# Fitting an antibody to a ribonuclease P protein

Our starting design is an antibody Fv, modelled against loops and neighbouring strands of the ribonuclease P protein component from unclassified Parcubacteria.

Target: MLSRANRLPRAGFEQNTGLRRTASRYFSMAYILKAPISGGAVVVSKKIAKKAVDRHLLKRRIKAILKPWCVSGRVIIIHARPGAAELPFTEMETELTALLQQSFPSGTMYTI

Starting design: VH: QVQLQESGPGLVAPSQSLSITCTVSGFSLSDSNVNWVRQPPGKGLEWLGMISDQGKLYYNSALKSRLSISKDNSKSQVFLKMNSLHTDDTARYYCARTENITLEYWGQGTTVTVSS VL: DIVLTQSPASLSASVGETVTITCRASGNMNGFVAWYQQKQGKSPQLLVYYTYILADGVPSRFSGSGSGTQYSLKINSLQPDDFGSYYCQHNLWSFTFGGGTKLEIK

Backbone model:
């Protein structure tokens, strides 16, 4: 096969990560626009929610909002900031979606 | 429950081809990256390749000429093929699903012995 | 591809001790490092990802740290169940594993 469809990208080998950072009131985000895989991670420390059940709930809610965005080679890492555990889900979704829309120019499941 | 299970031939002769099937349950292959990893007896882990949720293929550069990964989303199966086997290809072969950018869910693995 | 070198290759320690395993890379990993535990005869299990995030169900006596080209896994107060092999992996630009560290009971 003269033209190989895929190897691990040489651009990825020669580049730094392309890791970018931004934040909103209740979330900080580290992200990559285009990586070999898509994925996400959520960090909720004891500073954010003291009880383990509350941390698990917050992680689950943030992961649910992130999952549709973790496509097309996007890597997204969210750290909750103080006050995030007390947000209603609708406000959390609004803030995270705005942060994600600002960070990923077009080509999302939300191509409004 | 997320589960992965490998099924392979057990014993294969040198110079022939290896085919292993990873059957998955508890998730959709259209939403997940699946990796192949092997481990020779008494040795460390070696990443072989990955098929992404989007169907993109990535291979270990040292083995790429001999590897082929594919999937069938409707059957919930991922396939590994390796050509031109050597006795050095004797190993336990795992499939693993990426979650949180890492290999969070692993199959039990299947042992393949390459011997005449 | 990024080459990962784990040290030590093997380590003997007693229950209750604290141990540290290191993973050095040939290029910057920018925090995209995972750690896996493998007990004899079992599949690997994820312990830590993105340098320091514990996988679900992993005890807090495990911790990860590092930056750039050097990363570590620390295990406080070793338990009998912690003996086995440990692997680091870069998981963004290449997916190579370190050579492994075998942790044995002294």
């Amino acid at each position: 096969m003269l033209s190989r469809a895929n190897r691990l990208p040489r651009a990825g080998f020669e580049q730094n990560t392309g890791l970018r950072r931004t934040a909103s009131r209740y979330f900080s985000m580290a992200y990559i626009l285009k990586a070999p895989i898509s994925g996400g991670a959520v960090v909720v420390s004891k500073k954010i929610a003291k009880k383990a059940v509350d941390r698990h709930l917050l992680k689950r809610r943030i992961k649910a909002i992130l999952k549709p965005w973790c496509v097309s080679g996007r890597v997204i890492i969210i750290h909750a900031r103080p006050g995030a555990a007390e947000l209603p889900f609708t406000e959390m979704e609004t803030e995270l979606t705005a942060l994600l829309q600002q960070s990923f120019p077009s080509g999302t499941m939300y191509t409004i | 429950q997320v589960q992965l299970q490998e099924s392979g031939p057990g014993l294969v002769a040198p110079s022939q081809s290896l085919s292993i099937t990873c059957t998955v349950s508890g998730f959709s292959l259209s939403d997940s990256n699946v990796n192949w990893v092997r481990q020779p007896p008494g040795k460390g882990l070696e990443w072989l390749g990955m098929i992404s949720d989007q169907g993109k293929l990535y291979y270990n550069s040292a083995l790429k000429s001999r590897l082929s990964i594919s999937k069938d989303n409707s059957k919930s199966q991922v396939f590994l093929k390796m050509n031109s086997l050597h006795t050095d290809d004797t190993a336990r072969y795992y499939c693993a699903r990426t979650e949180n950018i890492t290999l969070e869910y692993w199959g039990q693995g299947t042992t393949v012995t390459v011997s005449s | 591809d990024i080459v990962l070198t784990q040290s030590p290759a093997s380590l003997s320690a007693s229950v209750g001790e604290t141990v540290t395993i290191t993973c050095r890379a040939s290029g910057n990993m920018n925090g995209f490092v995972a750690w896996y535990q493998q007990k004899q005869g079992k599949s690997p299990q994820l312990l830590v990802y993105y340098t320091y995030i514990l996988a679900d169900g992993v005890p807090s006596r495990f911790s990860g740290s590092g930056s750039g080209t050097q990363y570590s896994l620390k295990i406080n107060s070793l338990q009998p169940d912690d003996f086995g092999s440990y692997y680091c992996q870069h998981n963004l630009w290449s997916f190579t594993f370190g050579g492994g560290t075998k942790l044995e009971i002294k």

All structures and outcomes here are computed predictions, and experiments might disagree. Numbering runs sequentially along each chain.

Heavy-chain Met50, Tyr58 and Ile101 and light-chain Trp93 and Phe95 gather around the target loop at Pro36 and Ile37. Light-chain Phe32, Tyr50, Ile53 and Leu92 cover hydrophobic target strand residues, including Ile32, Val43, Val75 and Ile77. The best design so far is our template.

## Mutant 1

How do heavy-chain Y59M and I101H change binding? They sharply erode predicted binding.

Heavy-chain Tyr59 has no steady contact, while Ile101 rests against target Ile37, Gly39 and Val75. The mutant cannot be placed reliably. Polar histidine may suit that greasy patch poorly, though either substitution could be responsible.

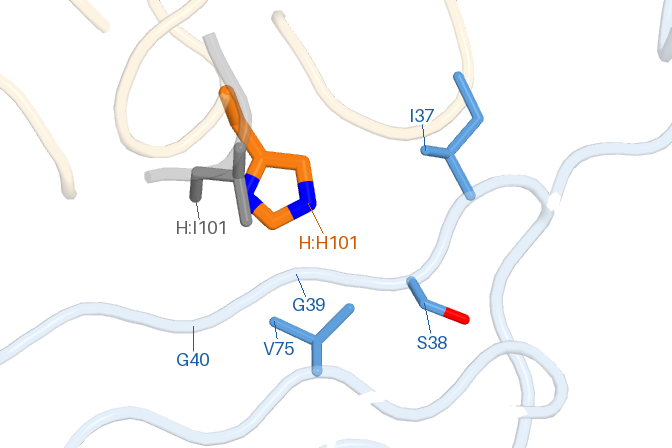
Heavy-chain I101H near target Ile37, Gly39 and Val75, with the old side chain gray, the new orange and target residues blue. Here and below, any dashes link polar atoms that lie close in one sampled model; the text goes by what most predictions agree on, which may be fewer bonds.

## Mutant 2

In your opinion, do light-chain M29I and Y52L push affinity up or down? Up, by prediction, and both enter the template.

Light-chain position 29 makes no steady contact either way. Position 52 trades a hydrogen bond to target His79 for packing against target Val43, and heavy-chain Asn33 gains contact with target Ile37. Pairing leucine with valine plausibly helps, but neither substitution is tested alone.

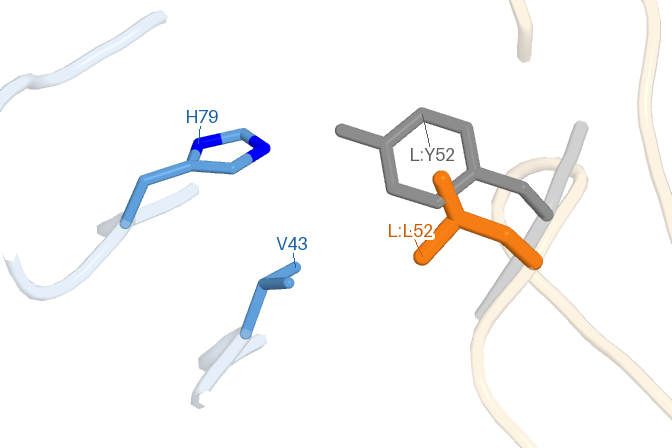
Light-chain Y52L beside target Val43 and His79.

## Mutant 3

May I ask whether light-chain I53F is bad news for binding? Yes, the prediction is worse.

Phenylalanine keeps isoleucine's contact with target Val43 and adds His79. However, the binder shifts, and light-chain Leu52 and Asn30 lose their packing on target Val43 and Leu19, respectively. The ring seems to gain its contact at its neighbours' expense.

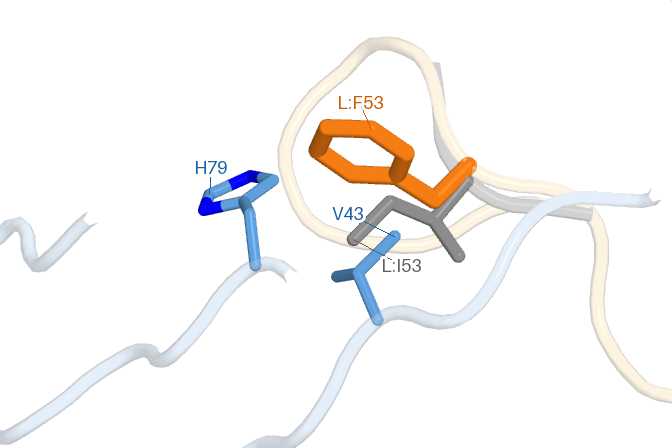
Light-chain I53F near target Val43 and His79, with the old binder laid onto the new pose.

## Mutant 4

Were the binder to carry heavy-chain Q54K and N100H, how would it fare? Likely worse than the template.

Heavy-chain Lys54 grazes target Ser72, where glutamine has no steady contact. Heavy-chain Asn100 brushes target Gly40 and Lys63, and histidine only Gly40. The binder moves and light-chain Trp93 comes off target Pro36, a loss these faint contacts may not repay.

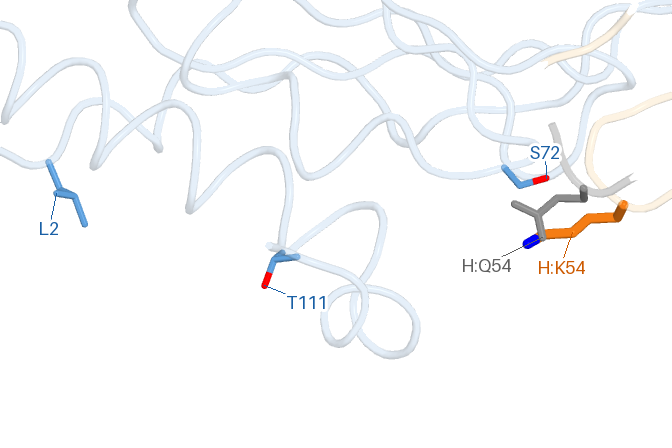
Heavy-chain Q54K with target Leu2, Ser72 and Thr111.

## Mutant 5

True or false: heavy-chain K56H would outperform the template. False, they are predicted to roughly tie, so the template stays.

Lysine only skims target Asn6, and histidine finds no steady partner, suggesting a peripheral position. Light-chain Trp93 loses contact with target Phe13 at no evident cost.

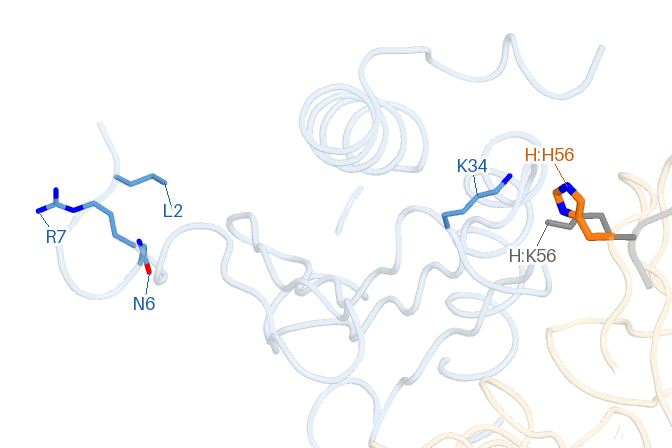
Heavy-chain K56H with target Leu2, Asn6, Arg7 and Lys34.

## Mutant 6

Briefly, what does light-chain N30Y do to binding? It greatly weakens modelled binding.

Asparagine lies against target Leu19, whereas the tyrosine mutant has no dependable pose. The ring may be too bulky here, but we have no new contacts to confirm that.

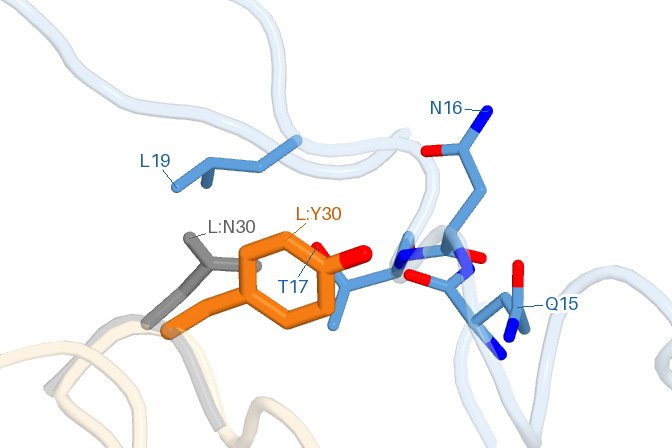
Light-chain N30Y laid onto the earlier design's pose, near target Asn16, Thr17 and Leu19.

## Mutant 7

Which way would you say light-chain L92H moves affinity? Far down, according to the prediction.

Leucine packs against Ile32 on a target strand, and with histidine the binder's placement becomes uncertain. Because this substitution stands alone, it suggests that the site needs a nonpolar side chain shaped like leucine.

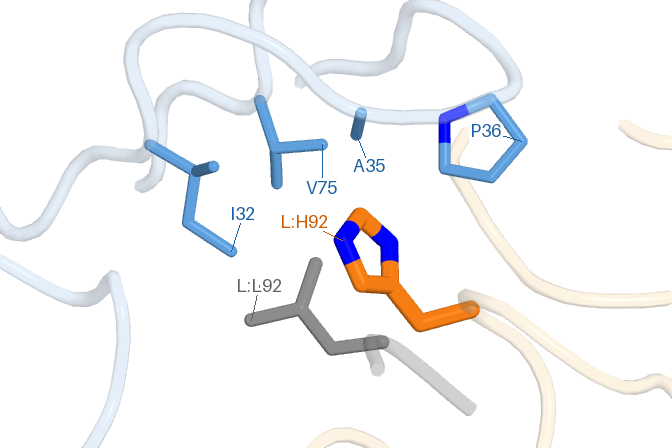
Light-chain L92H among target Ile32, Ala35, Pro36 and Val75.

## Mutant 8

Are light-chain N30Q and L92D bad news, if you don't mind my asking? Yes, predicted binding is far worse.

The original residues meet target Leu19 and Ile32, respectively, and no convincing arrangement emerges for the mutant. Burying aspartate's charge against a hydrophobic surface would be costly, although glutamine may contribute too.

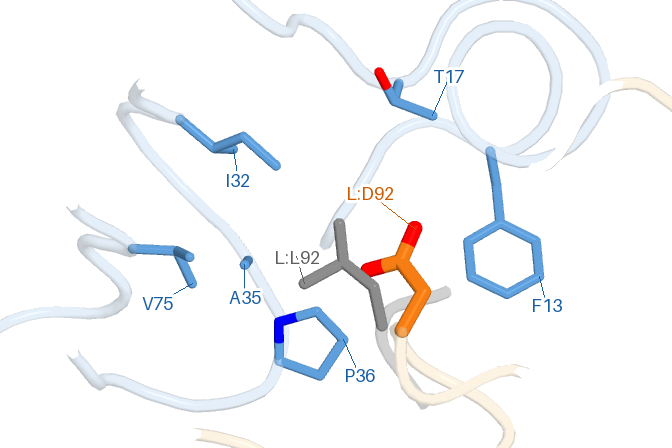
Light-chain L92D laid onto the earlier design's pose, near target Ile32, Pro36 and Val75.

## Mutant 9

How would a binder carrying heavy-chain T98I fare against the template? It is predicted to do far better, and becomes the new template.

Threonine scarcely reaches target Ile37, while isoleucine packs against it. Heavy-chain Asp53 also gains a hydrogen bond to the target Ser38 backbone, and heavy-chain Ile101 meets target Gly40, although heavy-chain Asn33 leaves target Ile37. Replacing a hydroxyl with hydrocarbon probably seats this loop more snugly.

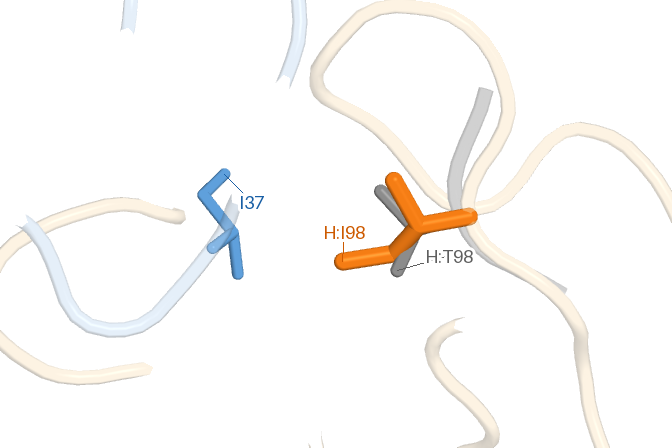
Heavy-chain T98I beside target Ile37.

## Mutant 10

True or false: heavy-chain D53F with I101P would beat the template. False, it is expected to fall far short.

Aspartate hydrogen-bonds to target Ser38, and isoleucine covers target Ile37, Gly39 and Gly40. The mutant yields no trustworthy pose. Phenylalanine's side chain cannot supply those bonds and proline may bend the binder's loop, so either could hurt.

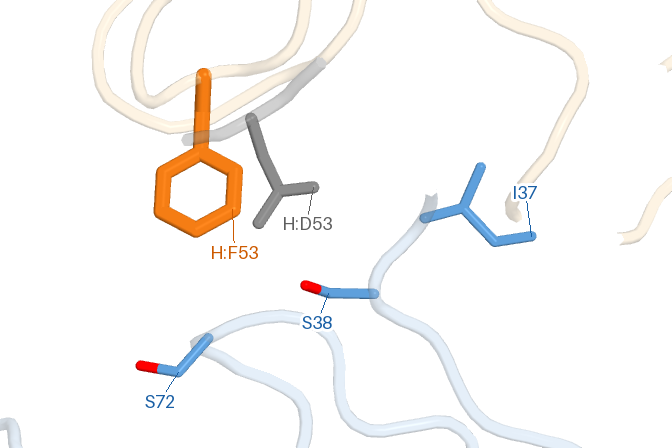
Heavy-chain D53F laid onto the earlier design's pose, near target Ile37, Ser38 and Ser72.

## Mutant 11

Can you sum up how heavy-chain D53Y and I98V affect binding? They erode computed binding severely.

Tyrosine gives up aspartate's hydrogen bonds and merely brushes target Ser38, Ser72 and Gly73. Valine still meets target Ile37, but the binder shifts and heavy-chain Ile101 loses target Gly40. The missing bonds look the likelier cause, though the shorter valine may share the blame.

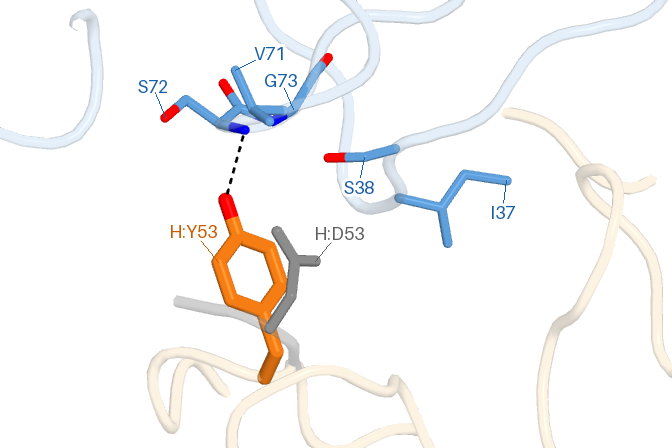
Heavy-chain D53Y with target Ser38, Ser72 and Gly73.

## Mutant 12

What is your view: do heavy-chain N100L and light-chain L92N raise or lower affinity? They lower predicted affinity a great deal.

Heavy-chain Asn100 only skirts target Ser38 through Gly40, whereas light-chain Leu92 now packs against target Ile32 and Ile37. The mutant's position is unresolved. Another polar replacement for that leucine is suspect, but its effect is not isolated.

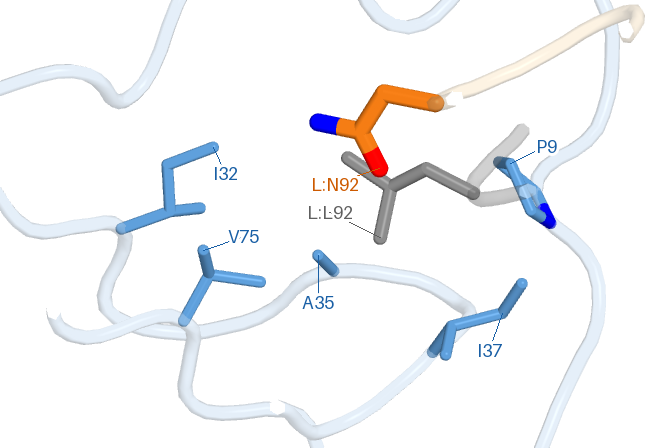
Light-chain L92N among target Ile32, Ala35, Ile37 and Val75.

## Mutant 13

Might I ask whether heavy-chain Y58Q and light-chain F32Q are bad news? Yes, the modelled loss is large.

Tyrosine leans on target Pro36, and phenylalanine on target Val75 and Ile77. With glutamines, no reliable complex emerges. Losing broad aromatic faces plausibly matters, though we cannot say which matters more.

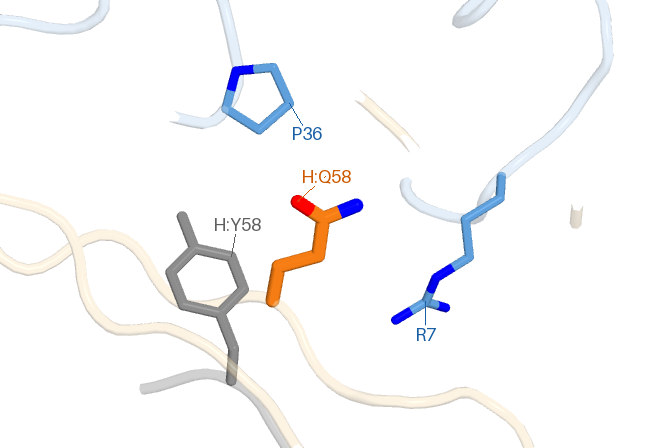
Heavy-chain Y58Q near target Arg7 and Pro36.

## Mutant 14

Suppose the binder carries heavy-chain Q54M and light-chain F95Y: how does it fare? About level with the template in the prediction, so neither is kept.

Glutamine hydrogen-bonds to target Lys34 and touches Ser72; methionine drops the bond but packs against target Ile37, Ser72 and Gly73. Meanwhile, tyrosine loosens phenylalanine's contact with target Pro36 and Ile37. A gain and a loss may cancel, or both may be small.

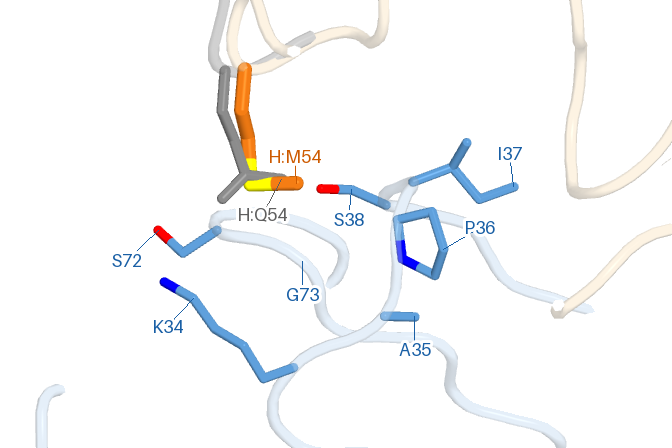
Heavy-chain Q54M with target Lys34, Ile37, Ser72 and Gly73.

## Mutant 15

True or false: heavy-chain S52T would outdo the template. False, it is predicted to underperform.

Both side chains just graze target Pro36. Yet the binder moves, and despite new packing elsewhere, heavy-chain Asp53 loses its hydrogen bonds to target Ser38. The added methyl group may nudge this neighbour out of alignment.

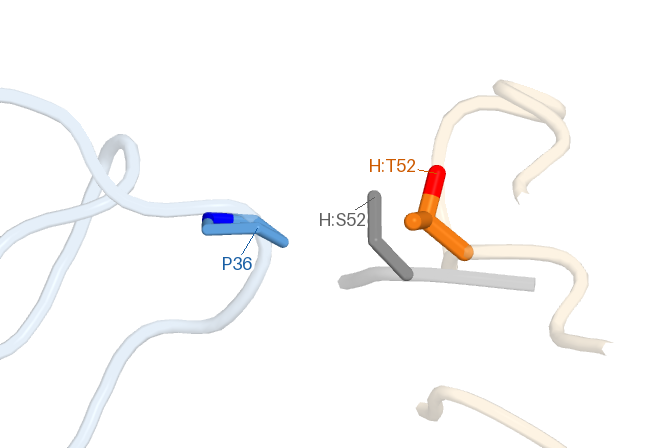
Heavy-chain S52T beside target Pro36.

## What this target wants

The best design is mutant 9, carrying light-chain M29I and Y52L and heavy-chain T98I. Its predicted binding is far better than the starting design's, and its interface is confidently modelled.

Final design: VH: QVQLQESGPGLVAPSQSLSITCTVSGFSLSDSNVNWVRQPPGKGLEWLGMISDQGKLYYNSALKSRLSISKDNSKSQVFLKMNSLHTDDTARYYCARIENITLEYWGQGTTVTVSS VL: DIVLTQSPASLSASVGETVTITCRASGNINGFVAWYQQKQGKSPQLLVYYTLILADGVPSRFSGSGSGTQYSLKINSLQPDDFGSYYCQHNLWSFTFGGGTKLEIK

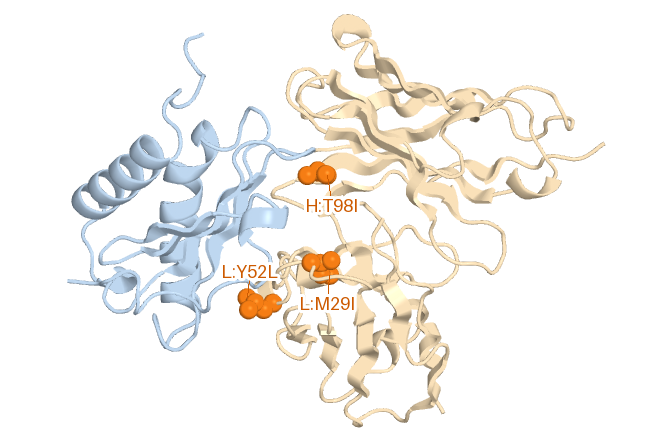
The final complex, target pale blue and binder pale orange, with side chains that differ from the start as orange spheres.

The predictions favor a hydrophobic cradle for target Pro36 and Ile37, built from heavy-chain Met50, Tyr58, Ile98 and Ile101 and light-chain Phe95. Along the target strands, they favor aliphatic light-chain Leu52, Ile53 and Leu92 beside aromatic Phe32 and Tyr50. Single substitutions give the clearest support to heavy-chain Ile98 and light-chain Leu92. Target Ser38 appears to want a hydrogen-bonding partner, supplied by heavy-chain Asp53 with a small serine just before it.

The predictions discourage polar residues at light-chain position 92, large rings at light-chain positions 30 and 53 or heavy-chain position 53, and new contacts that come at the price of displacing existing ones.